Student: The target is bacterial methylthioribulose-1-phosphate dehydratase, with this sequence: MISPSPVPSSLVKQELKRTCELATQSANRQWHPATGGNFSVRDKGDLCWVSPSGKHKGMLDWKDFLPVDFQSSALVEPCYAKPSDETALHCAVYRADPSARAVMHVHPPHATALIGEDFRLSQNEMLKAFGYKTHELEITVPSLPNTQDMEGLGRGVQLNLELKILVLQGHGVYAWGRTPDEALFRIEALEFLCQLRSLSR

The starting minibinder is: GMSDEELFVVIAFRIMEDIEDAAYEKFIAKIGDDDDDDDDDDDDAIAKYNEKMNEFRRDFMKAIMEIVKAMKKN

Tutor: All structures and binding effects here are computational predictions, with no experimental measurements behind them.

Student: In the first round, is the binder predicted to be worse after I15Q+R57E?

Tutor: Yes, far worse. The binder's I15 only grazes target Y132, while R57 lies against target E182 and F185. The variant has no reliable placement. An acid beside E182 plausibly causes repulsion, though the paired replacements share the result. The starting design remains the current lead.

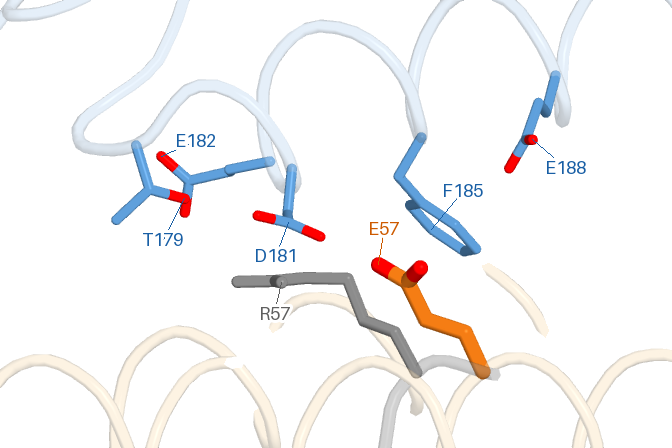
R57E near target D181, E182 and F185, with the old side chain gray, the new one orange and target residues blue. Only one of the repeated predictions is pictured each time, with dashes for its possible hydrogen bonds; the text counts only contacts that most of the models share.

Student: Would you call A47E better, worse or a tie?

Tutor: Much worse, by prediction. A47 sits on the binder's second helix, just brushing target L11 and Q14. With glutamate, the binding arrangement becomes uncertain, perhaps because there is little room for a longer, charged side chain.

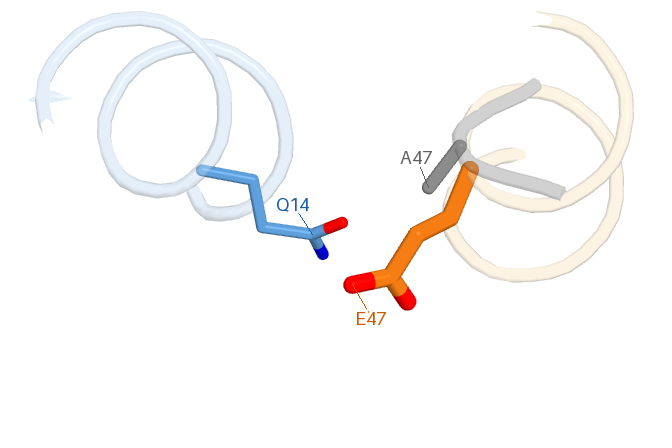
A47E laid onto the earlier design's pose, beside target Q14.

Student: Is V68M predicted to strengthen or weaken binding?

Tutor: To weaken it greatly. V68, late in the second helix, rests on target F192, and the methionine variant finds no dependable fit. Both residues are hydrophobic, so valine's compact shape may be what matters.

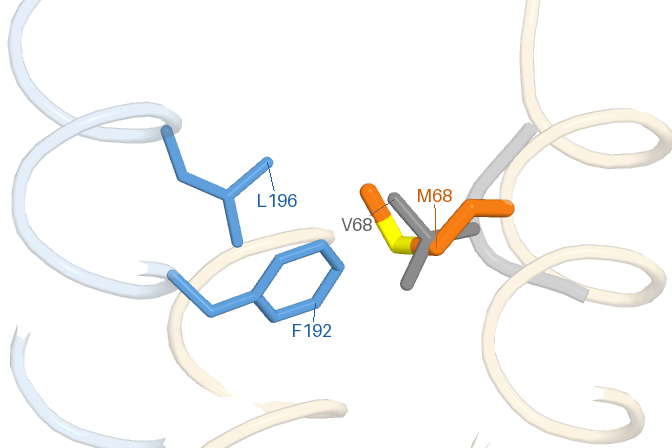
V68M with target F192 and L196.

Student: Which way does predicted binding move with N54Q+M65Y?

Tutor: Steeply downward. The binder's N54 hydrogen-bonds to target D181, and M65 leans on target F192. Afterward, no clear pose emerges. Glutamine might overshoot the hydrogen bond, or tyrosine might crowd F192; this round cannot separate them.

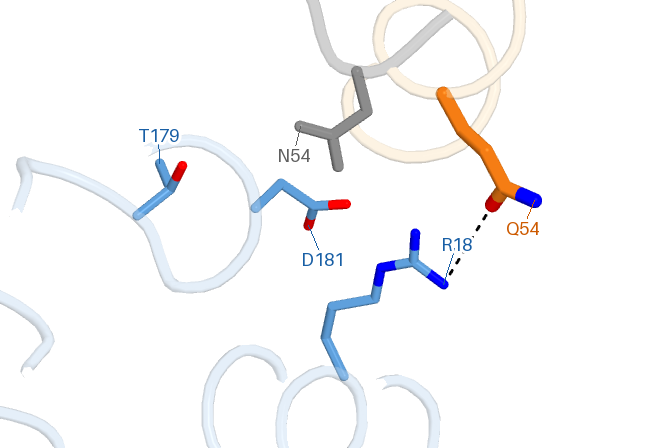
N54Q with target R18, T179 and D181.

Student: Does E17Q make a worse binder than the current lead?

Tutor: No, it is predicted to bind better. E17, on the first helix, has no lasting contact, whereas Q17 hydrogen-bonds to target R186. The binder's V10 also comes against target L193. A neutral amide probably suits this spot because it can engage R186 without bringing negative charge near target E182. E17Q is carried forward.

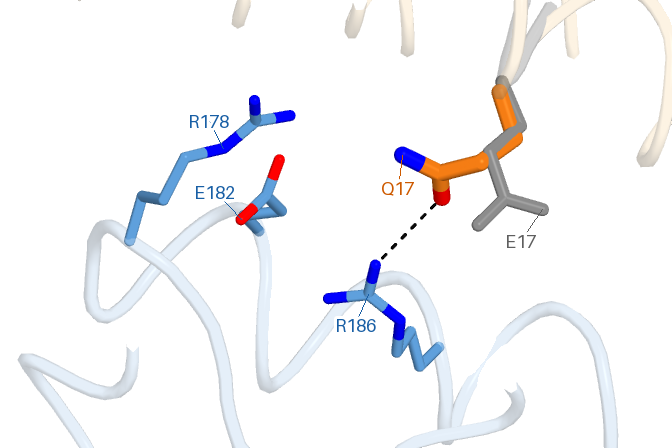
E17Q with target R178, E182 and R186.

Student: Better, worse or a tie for N50Q+R57Q?

Tutor: Far worse in the prediction, with no trustworthy pose. In the current lead, N50 hardly reaches target T179, and R57 lies along target E182 and F185. Losing a positive charge beside an acid could hurt, but the longer side chain at 50 could too.

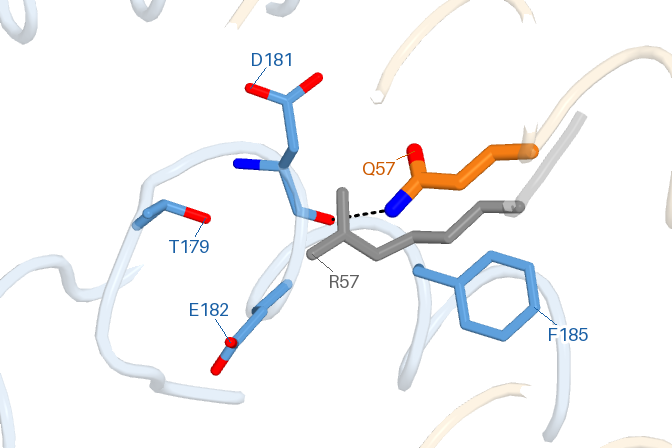
R57Q with target T179, D181, E182 and F185.

Student: Should V10I+R57Q strengthen or weaken binding?

Tutor: It is predicted to weaken it sharply, and the binder's position is unresolved. Isoleucine adds bulk where V10 meets target L193, while glutamine replaces the arginine against target E182 and F185. The recurrence of R57Q makes it a suspect, leaving V10I's own effect unknown.

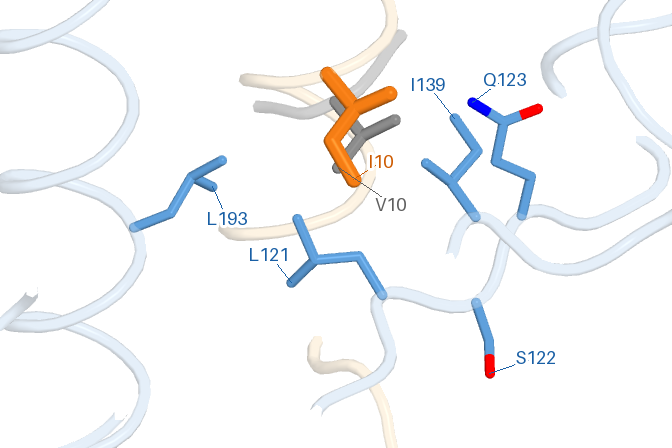
V10I with target L121, I139 and L193.

Student: Where does computed binding go with R14A+I46L?

Tutor: Upward. The binder's R14 only skims target E162 in the current lead, and A14 only skims target Y132. I46 touches target L11, while L46 spreads across L11, Q14 and E15. The binder's D43 and N50 gain hydrogen bonds to target S10 and E15, respectively. R57 trades target E182 for D181, and M61 leaves target E188. Leucine may seat the second helix better, though removing the arginine could also help. Both replacements enter the current lead.

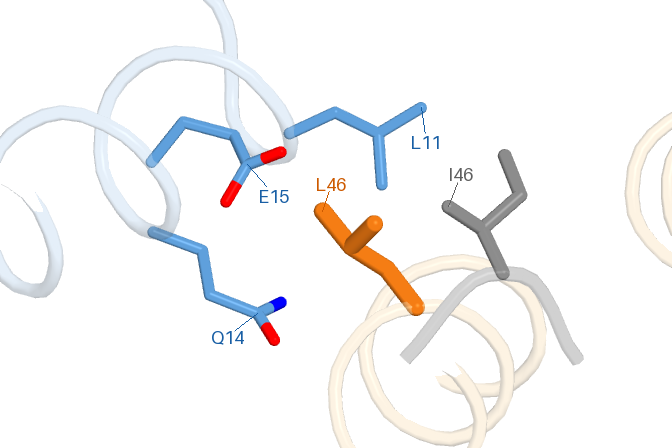
I46L with target L11, Q14 and E15.

Student: Is the binder worse with N50Q alone?

Tutor: Yes, predicted binding is far poorer. N50 now hydrogen-bonds to target E15, and the glutamine variant cannot be placed with confidence. The amide is the same but sits one carbon farther out, which suggests that reach matters here.

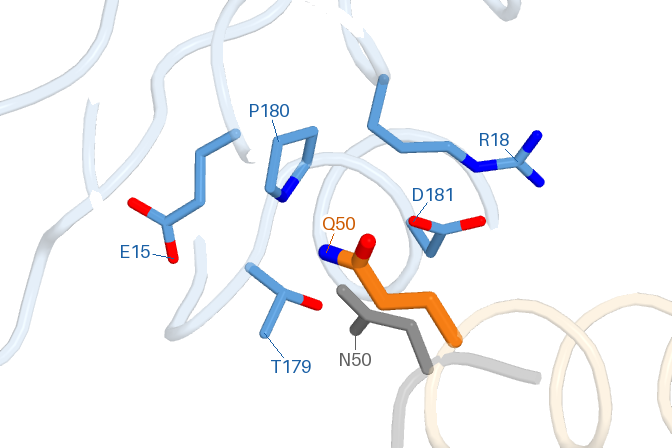
N50Q with target E15, R18, T179 and D181.

Student: How would you label M16Q+E20A: better, worse or a tie?

Tutor: A predicted tie. Binder position 16 touches target F185 with either side chain. E20 sits near the like-charged target E182, whereas A20 contacts F185. The pose shifts: the binder's E6, F13 and Y24 gain contacts with target L193, E188 and E15, respectively, but V9 leaves target L196, F13 leaves F185, and Q17 loses its bond to target R186. Gains and losses may cancel, and the current lead stays.

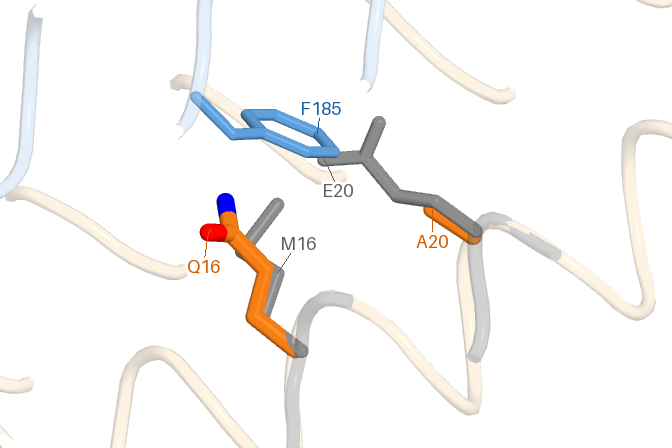
M16Q+E20A near target F185, with the old binder laid onto the new pose.

Student: Is E5Q+E20D expected to strengthen or weaken binding?

Tutor: To weaken it severely, leaving the pose in doubt. The binder's E5 scarcely meets target L196. Aspartate at 20 keeps the negative charge that faces target E182 and is less favorable in a helix, but the old contacts don't establish a cause.

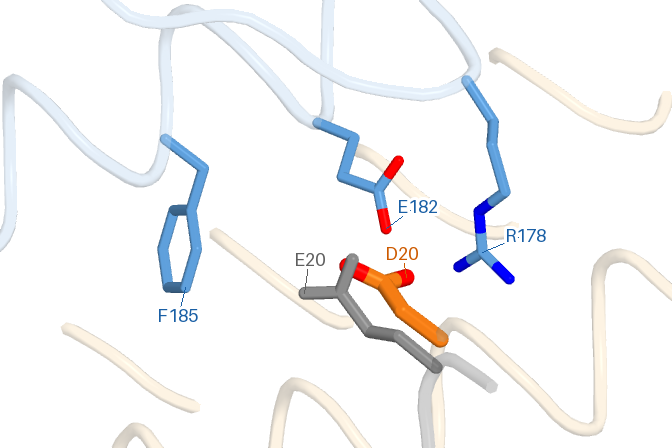
E20D with target R178, E182 and F185.

Student: Which direction does predicted binding take with R57Q by itself?

Tutor: Far downward. R57 lies against target D181 and F185, while Q57 keeps only F185. The binder's L46 loses target Q14 and E15, V9 loses target L196, and R58 approaches the like-charged target R18. Some contacts appear, including a salt bridge from binder D39 to target K44 and binder D43 against target L11. Arginine's length and charge probably suit the acidic patch, and its loss could account for the earlier R57Q results.

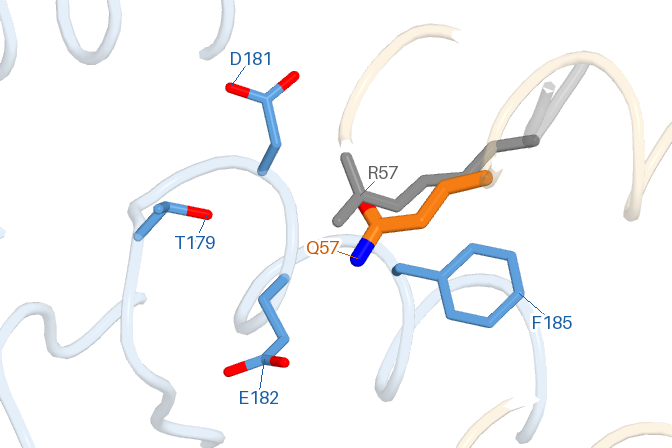
R57Q with target T179, D181, E182 and F185.

Student: Does V9E leave the binder worse than the current lead?

Tutor: Yes, much worse in the modelling, with no credible bound arrangement. V9, on the first helix, nestles among target F192, L193 and L196. Burying a charge in that hydrophobic patch is likely to be costly.

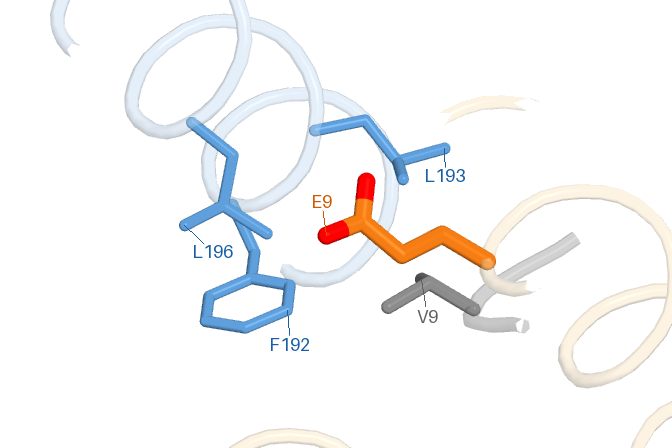
V9E with target F192, L193 and L196.

Student: Is I11A+R57K better, worse or a tie?

Tutor: Far worse, as computed, and its placement is unclear. The binder's I11 covers target L127 and F130, a surface alanine would struggle to reach. Lysine keeps R57's charge near target D181 but lacks the flat guanidinium group that may suit target F185. Either replacement could be responsible.

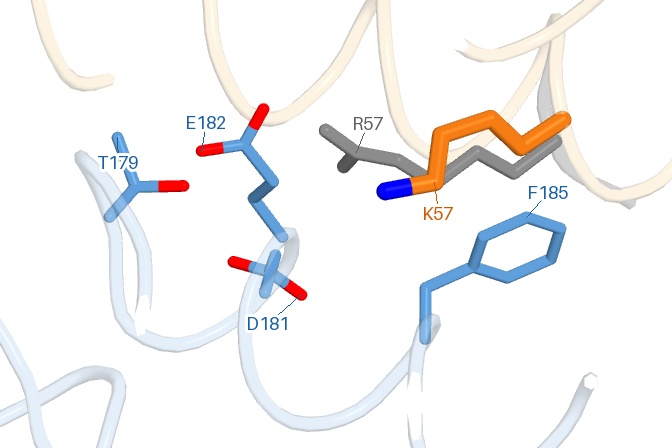
R57K laid onto the earlier design's pose, near target D181, E182 and F185.

Student: Is A14E+M16Q predicted to strengthen or weaken binding?

Tutor: To strengthen it. Where A14 just brushes target Y132, E14 hydrogen-bonds to it, and Q16 keeps methionine's contact with target F185. The binder's R57 regains target E182, and F60 joins in at F185. Glutamate reaching the tyrosine is an appealing explanation, but neither replacement is tested alone. Both are carried forward.

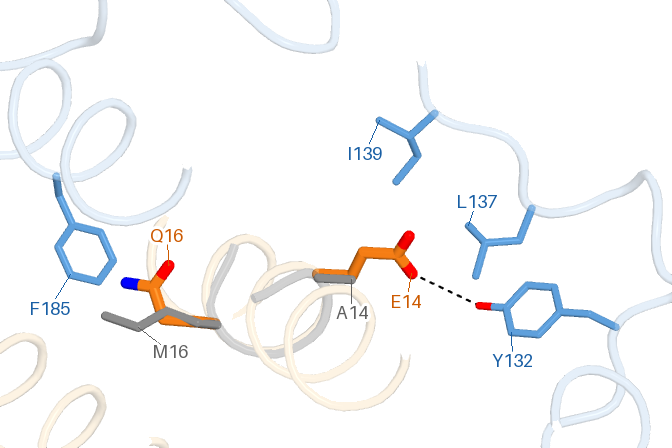
A14E+M16Q with target Y132, L137, I139 and F185.

Student: How does predicted binding move with Y49H+M65Q?

Tutor: Downward. The binder's Y49 has a marginal contact with target T179, and H49 has no persistent partner. Q65 still meets target F192, though a polar amide probably suits that ring less than methionine does. The binder's D43 loses hydrogen bonds to target S10 and Q14, and L46 leaves Q14. New contacts from binder E6, V10 and N50 to target R197, L121 and T179 apparently don't compensate. The current lead stays.

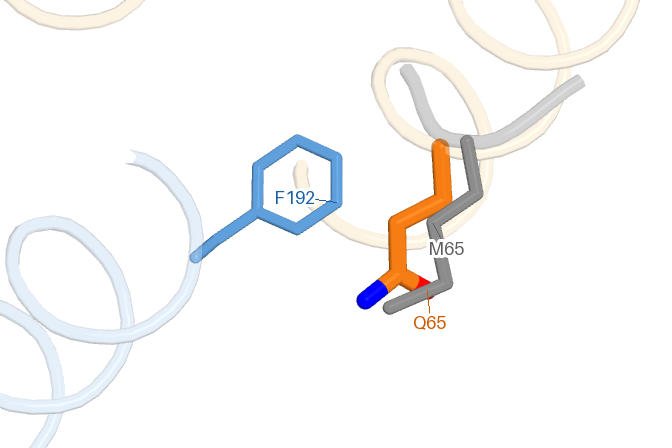
M65Q beside target F192.

Student: Which design is best overall?

Tutor: The one carrying R14E+M16Q+E17Q+I46L relative to the start. It is predicted to bind far better than the starting design, with a confidently modelled interface: GMSDEELFVVIAFEIQQDIEDAAYEKFIAKIGDDDDDDDDDDDDALAKYNEKMNEFRRDFMKAIMEIVKAMKKN

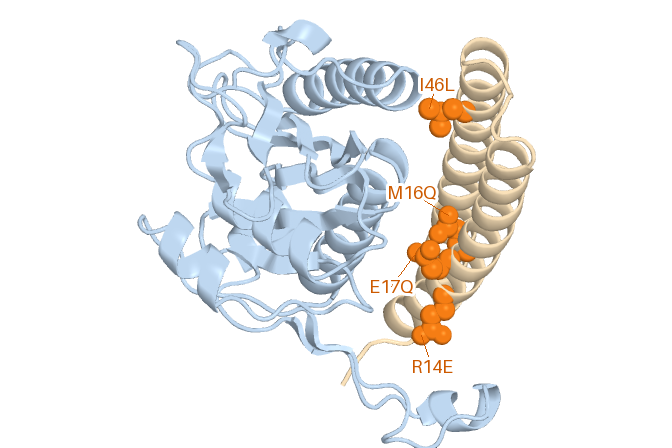
The final complex, with the target pale blue, the binder pale orange and side chains that differ from the start as orange spheres.

Student: What does this target want from a binder?

Tutor: The predictions favor hydrophobic cover from both helices. Binder V9, M61, I64, M65 and V68 gather around target F192, while F13, F60 and M61 meet target F185. Binder L7 and I11 cover target F130, and L46 lies across target L11, Q14 and E15.

Around these, they favor polar groups of the right reach. On the first helix, neutral Q17 hydrogen-bonds to target E182 and R186, E14 bonds to target Y132, and E6 and D21 form salt bridges with target R197 and R178. On the second, the short amides N50 and N54 bond to target E15 and D181, and R57 spans target D181, E182 and F185.

Single replacements argue against glutamate at binder positions 9 and 47, methionine at 68, and glutamine at 50 or 57. Evidence from paired replacements is less specific, but every variant that gives up R57 is predicted to bind far worse.